# Mutating a minibinder against an N-acetyltransferase domain-containing protein

Target, an N-acetyltransferase domain-containing protein: MKEGVIIRRMIKADIEHISQAFIHQRWPGRKDILTSYFQDQENGERDVLVVESDGLVAGYITILPAAKHGPFVGVYPELSDFNVFEPFRNRGIGNQLLEEAEKRVRLLSEFVTLGVGLHSGYGPAQRLYVKRGYIPDGSGIWFRDQPLAPYSSCENNDDLVLYFSKRLNREIQ

Starting minibinder: MDYEELAQVARDAFARGTLAERLDTDDGTWYRLDADGRRYYLFFDADTGRLYLFRYDARNHVSRTEL

Predicted starting complex, target first:
């Protein structure tokens, strides 16, 4: 059991706390994005799960009931913007957050989808998704939200994405 | 706008001091660049003197490149 770990829905105070965690890691604080996430959650258009470890925000993931990206736009739920902050990595927190997100999605759909970057910085995430039973969805490589034609060149950057899917056992009656 | 054009716009705006939303931190200074109808961020690392450009994709993933 991971002691001191709590997974809950985002609250308004998380906007500032998450923003500061990003700034501390030398990434933009993304308050505009986090504010839109909170508003989306209030409107039922996104669920945002926040993980706390020992009273500190350790990471988050968002759940879109209907995918906004990839080949299943509007068809299946999408997990997006999965973050575990650097001090909390390699403690199983990412796996726990994904497990909780999948439990929430299972109430709505037999499938969940996500996109993952391809460059080596995404290696740990790629391994985690595969270990949890995600597989490539068969649509090939995407660049800047469009399928990338075979034999094309592109930059190996964060816009280079592979979409995964996972079959969930839906037991909602 | 492609990356090389954006990078040059960012460098020019930084050099001219025309960037918006300055935020000073212990590690350096954040700036906002509005270009081509989109919002970008720059970070000037006070220790190394390096300047970084941050971009968000449609999935809210952020990339960092050194200018």
């Amino acid at each position: 059991m991971k002691e001191g770990v709590i997974i809950r829905r985002m609250i308004k105070a998380d906007i500032e706390h998450i923003s500061q965690a990003f700034i501390h890691q030398r990434w933009p604080g993304r308050k505009d994005i986090l504010t839109s996430y909170f508003q989306d959650q209030e409107n039922g258009e996104r669920d945002v799960l926040v993980v706390e470890s020992d009273g500190l925000v350790a990471g988050y993931i968002t759940i879109l009931p209907a995918a906004k990206h990839g080949p299943f736009v509007g068809v299946y739920p999408e997990l997006s913007d999965f973050n575990v902050f650097e001090p909390f990595r390699n403690r199983g927190i990412g796996n726990q957050l994904l497990e909780e997100a999948e439990k929430r999605v299972r109430l709505l759909s037999e499938f969940v989808t996500l996109g993952v970057g391809l460059h080596s910085g995404y290696g740990p995430a790629q391994r985690l998704y595969v270990k949890r039973g995600y597989i490539p969805d068969g649509s090939g490589i995407w660049f800047r939200d469009q399928p990338l034609a075979p034999y094309s060149s592109c930059e190996n950057n964060d816009d280079l994405v592979l979409y995964f899917s996972k079959r969930l056992n839906r037991e909602i009656q | 706008m492609d990356y090389e054009e954006l990078a040059q716009v960012a460098r020019d705006a930084f050099a001219r001091g025309t960037l918006a939303e300055r935020l000073d931190t212990d590690d350096g200074t954040w700036y906002r660049l509005d270009a081509d109808g989109r919002r970008y961020y720059l970070f000037f690392d006070a220790d190394t003197g390096r300047l970084y450009l941050f971009r968000y994709d449609a999935r809210n993933h952020v990339s960092r490149t050194e200018l």

All structures and outcomes here were predicted by computation, and none was checked experimentally.

## Strand 2 and the target's Arg26–Pro28 loop

The first mutant, W30Y, replaced the binder's Trp30, which lay against target Ile23, Arg26, Trp27 and Pro28. With this mutation, binding was predicted to be poorer, and the starting design remained the current lead. The mutant could not be placed reliably on the target. Tyrosine's hydroxyl may have been ill suited to a largely nonpolar contact.

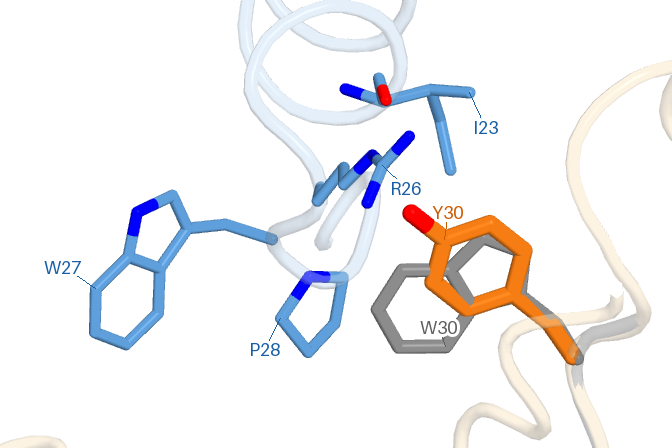
W30Y laid onto the starting pose, with the old side chain in gray, the new one in orange, and target Ile23, Arg26, Trp27 and Pro28 in blue. Here and below, any dashes link polar atoms that lie close in one sampled model; the text follows the consensus of the predictions, so the two can differ.

## The hairpin of strands 4 and 5

R59N+N60Y changed two neighbors. Binder Arg59 had touched target His69 and Val161 and hydrogen-bonded to the Asp158 backbone. Binder Asn60 had touched target Ile33, with a hydrogen bond to Tyr37 and a backbone one to Arg30. Predicted binding was diminished, and the pair was dropped. No dependable complex emerged, and either mutation could have been responsible.

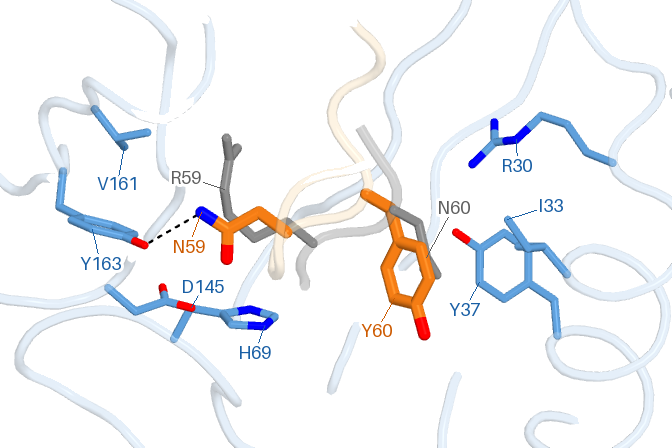
R59N+N60Y near target Arg30, Ile33, Tyr37, His69 and Val161.

R55K+N60D altered Asn60 again, along with binder Arg55, which sat near the like-charged target Arg144. In modelled binding, this mutant was inferior to the current lead, and its placement was uncertain. A charge beside target Ile33 may have been costly, though the two mutations were not separated.

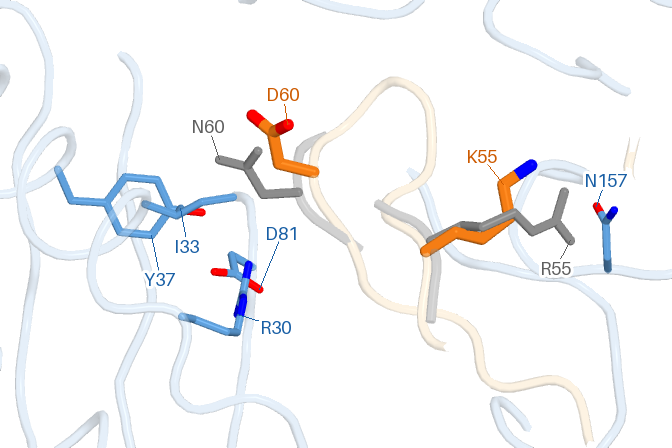
R55K+N60D with target Arg30, Ile33, Tyr37, Asp81 and Asn157.

A58D+V62L replaced binder Ala58, which made a backbone hydrogen bond to target His69, and binder Val62, which rested on target Trp27 and Pro28. Where both were changed, computed affinity slipped. Without a trustworthy bound structure, the effect of the new charge could not be told from that of the larger side chain.

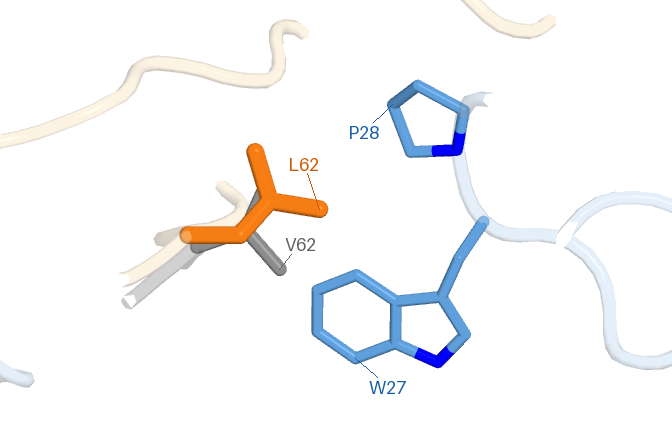
V62L beside target Trp27 and Pro28.

Y56D exchanged a strand 4 tyrosine that contacted target Pro28, Arg30 and Ile33. With aspartate there, binding was expected to be weaker. No clear binding mode was found, plausibly because a short, charged group could not replace the ring's broad packing surface.

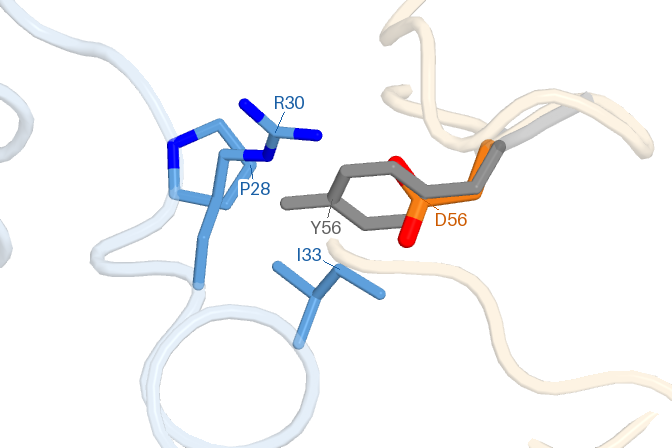
Y56D with target Pro28, Arg30 and Ile33.

D57H was examined next, at a binder aspartate close to the like-charged target Asp159. Predicted binding was essentially unaffected, and the mutation was not kept. His57 touched target Asn157, Asp158 and Asp159 and hydrogen-bonded to the last. Elsewhere, binder Phe43 met target Arg26, binder Arg55 formed a salt bridge with target Glu155, and binder Ala58 gained a backbone hydrogen bond to Asp159. However, the binder's Trp30 lost target Ile23, and its Tyr41 and Tyr56 lost target Pro28, so gains and losses may have cancelled.

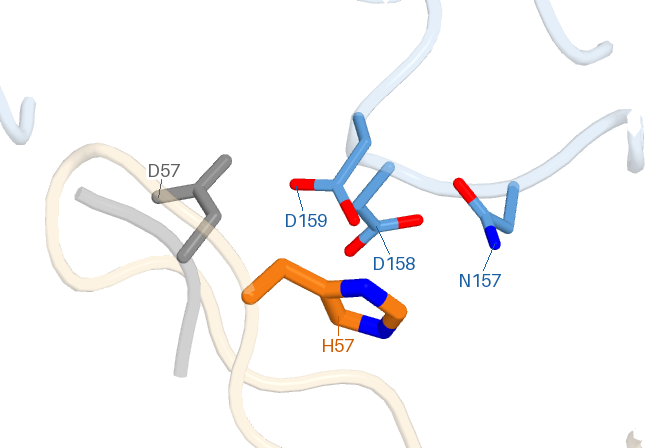
D57H beside target Asn157, Asp158 and Asp159.

R59P put proline in place of the binder's loop arginine, which reached target His69, Val161 and Asp158. For predicted binding, this left the mutant behind the current lead, with no settled position on the target. Proline lacks arginine's reach and hydrogen-bond donors and also constrains the backbone, any of which could have mattered.

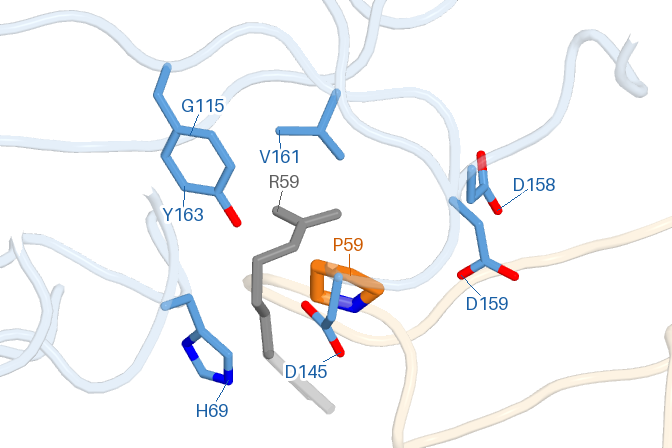
R59P among target His69, Gly115, Asp158, Val161 and Tyr163.

## The sheet facing target Ile23, Arg26 and Pro28

W30F returned to the binder tryptophan that covered target Ile23, Arg26, Trp27 and Pro28. With this mutation, predicted affinity climbed, and the mutant became the current lead. Phe30 kept Arg26, Trp27 and Pro28 but gave up Ile23. Binder Phe43 gained contact with target Arg26, while binder Tyr56 lost target Pro28. A compact, wholly nonpolar ring may have seated better on this loop, and the contrast with tyrosine suggested that the hydroxyl had been a liability.

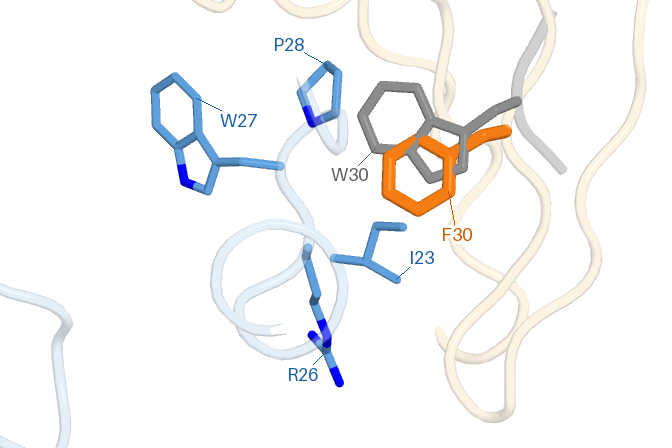
W30F with target Ile23, Arg26, Trp27 and Pro28.

F30L swapped that new ring, lying on target Arg26, Trp27 and Pro28, for leucine. The mutant's modelled engagement faded sharply, and Phe30 was retained. No reliable complex was obtained. Hydrophobicity alone seemed insufficient, perhaps because proline and tryptophan pack well against a flat aromatic face.

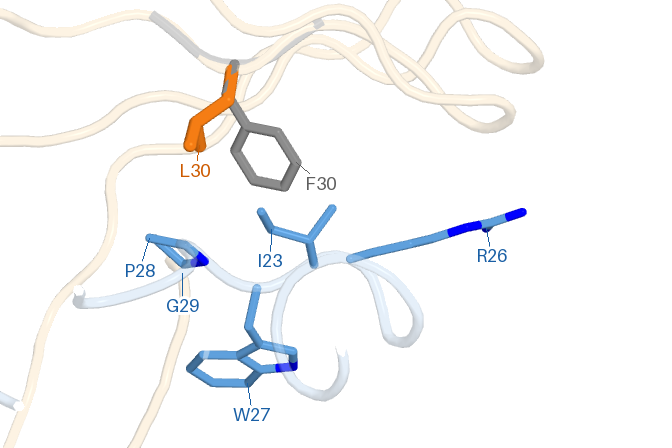
F30L laid onto the earlier design's pose, near target Ile23, Arg26, Trp27 and Pro28.

T25D changed a strand 1 threonine that only grazed target Ile23. With it, binding was predicted to be far poorer, and the binder's position became uncertain. So slight a contact did not explain the loss, although aspartate generally suits a strand less well than threonine does.

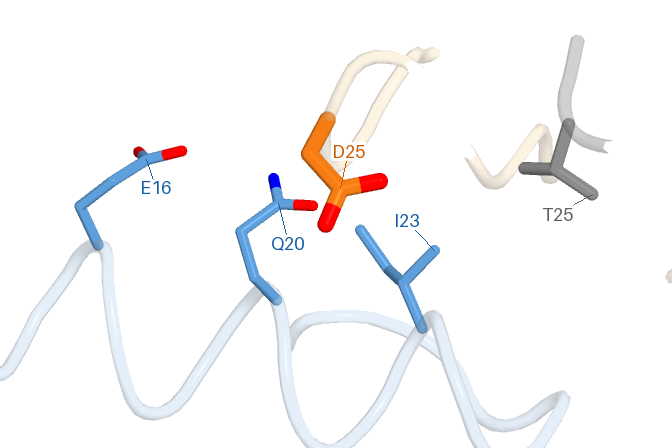
T25D laid onto the earlier design's pose, near target Glu16, Gln20 and Ile23.

F30D placed an acid where binder Phe30 met target Arg26, Trp27 and Pro28. Computed binding was greatly diminished, with no credible docked arrangement. Any attraction to Arg26 apparently could not make up for the missing aromatic surface.

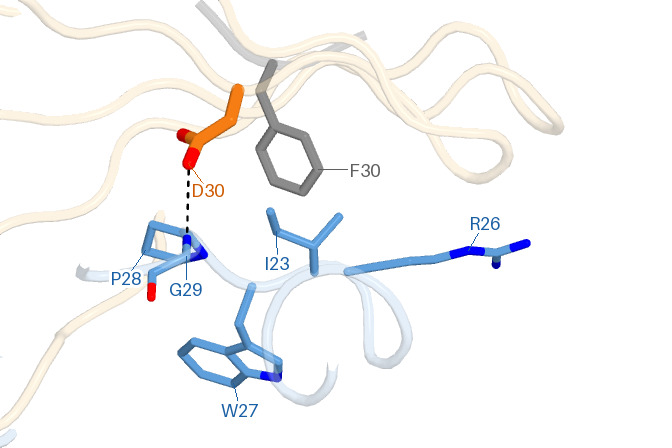
F30D with target Ile23, Arg26, Trp27, Pro28 and Gly29.

Y3L+F43H replaced binder Tyr3 in helix 1, which brushed target Glu155, and binder Phe43 in strand 3, which leaned on target Arg26. In predicted binding, the pair made the binder inferior to the current lead, and its new contacts could not be assigned. The more polar histidine may have supported Arg26 less well, but Y3L could also have contributed.

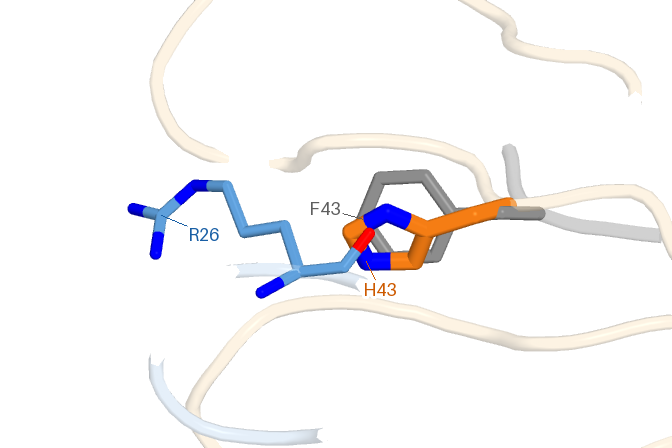
F43H beside target Arg26.

Y41E changed a strand 3 tyrosine that lay against target Pro28. Here the expected affinity rose, and the mutant, carrying W30F+Y41E, became the current lead. Glu41 still touched Pro28, and binder Tyr56 lost its contact with target Arg30. These contacts did not account for the gain.

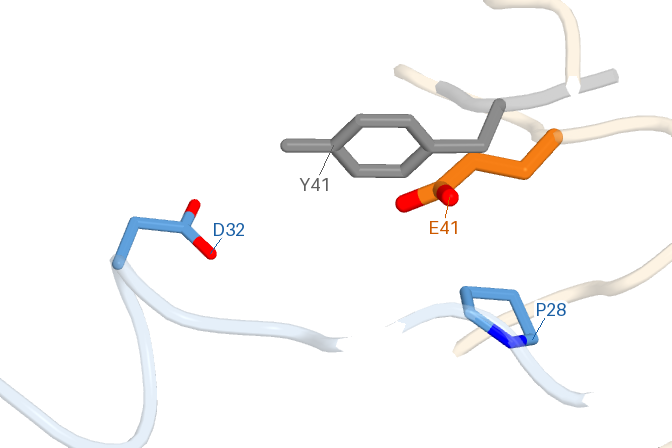
Y41E with target Pro28 and Asp32.

## Strand 5 and the loop before it

N60W replaced the binder asparagine that touched target Ile33 and hydrogen-bonded with Arg30 and Tyr37. Predicted engagement fell steeply, and the mutant, which had no well-defined bound position, was discarded. Together with the tyrosine and aspartate mutants, both confounded by second mutations, this suggested a site suited to a small, neutral, polar side chain.

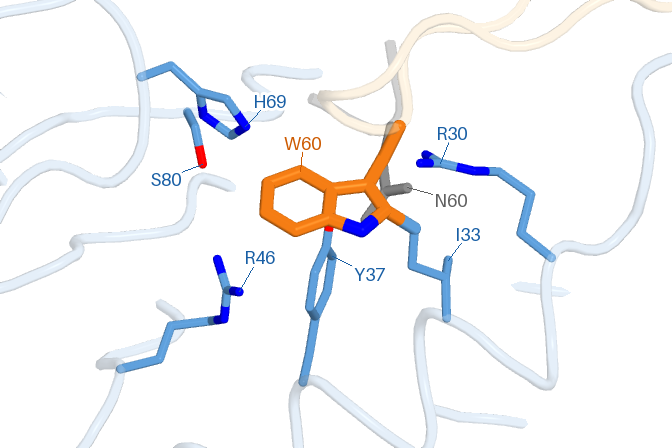
N60W among target Arg30, Ile33, Tyr37, His69 and Ser80.

R59L replaced binder Arg59, which in the current lead touched target His69 and Val161 and hydrogen-bonded to the Gly115 backbone. With leucine there, binding was expected to be much poorer, so arginine stayed. Leu59 touched His69 and Gly115 but lost both Val161 and the hydrogen bond. The site probably called for length and a hydrogen-bonding tip together, which asparagine and proline had not offered either.

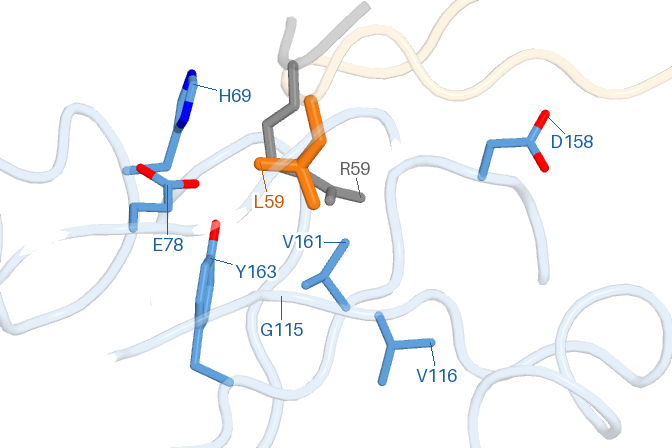
R59L with target His69, Gly115, Asp158 and Val161.

D2T+V62M changed binder Asp2, a loop residue in marginal contact with target Glu155, and binder Val62, which by then touched only target Trp27. Predicted binding was enhanced, and both mutations were carried forward. Thr2 remained at the fringe of Glu155, whereas Met62 reached target Phe22, Trp27, Pro28 and Arg30. Flexible, unbranched methionine may have fitted where branched leucine could not, but neither was tried alone, so the credit belonged to the pair.

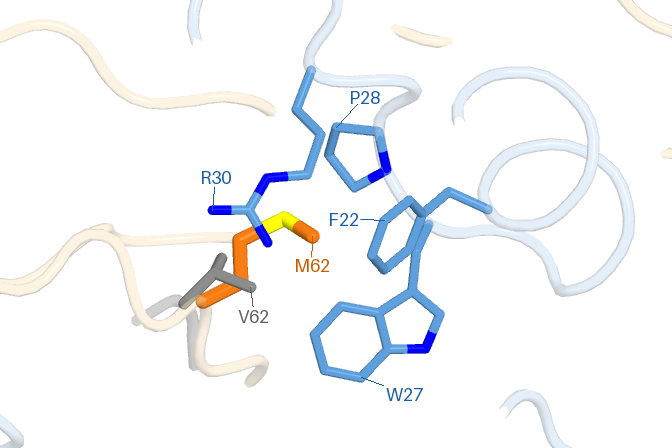
V62M with target Phe22, Trp27, Pro28 and Arg30.

## The whole interface

The best design carried D2T+W30F+Y41E+V62M. It was predicted to bind far better than the start, and its interface was modelled with confidence.

Final sequence: MTYEELAQVARDAFARGTLAERLDTDDGTFYRLDADGRRYELFFDADTGRLYLFRYDARNHMSRTEL

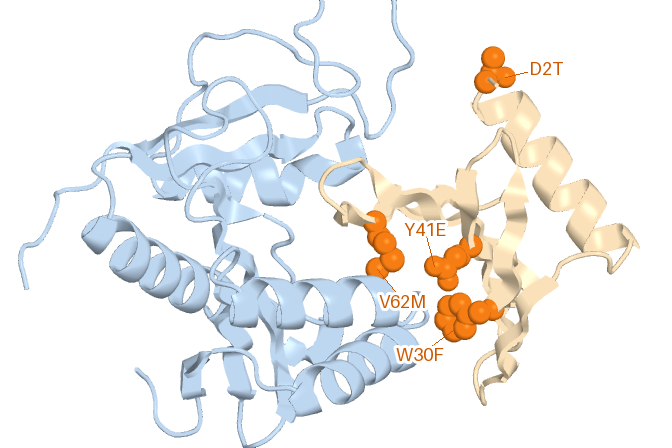
The final complex, with the target in pale blue, the binder in pale orange, and the side chains that differ from the start as orange spheres.

The predictions favored a binder that covered the target's Arg26–Trp27–Pro28 loop with aromatic and other nonpolar side chains. Phenylalanine served best at binder position 30, alongside Phe43 and Phe54, and Met62, introduced with Thr2, extended the packing to target Phe22. Binder Asp27 and Asp47 formed salt bridges with target Arg26 in both the starting and final designs, though neither was varied. Binder position 41 needed no ring and did better with glutamate.

Along the binder's hairpin, the predictions favored keeping aromatic Tyr56 against target Ile33, the small amide of Asn60 by target Tyr37, and the long Arg59 reaching past target His69 to a backbone hydrogen bond. They disfavored tyrosine or leucine at binder position 30, aspartate at 25, 30 or 56, shorter side chains at 59, and bulk at 60. Extra polar contacts brought no predicted benefit when packing on target Ile23 and Pro28 was lost at the same time.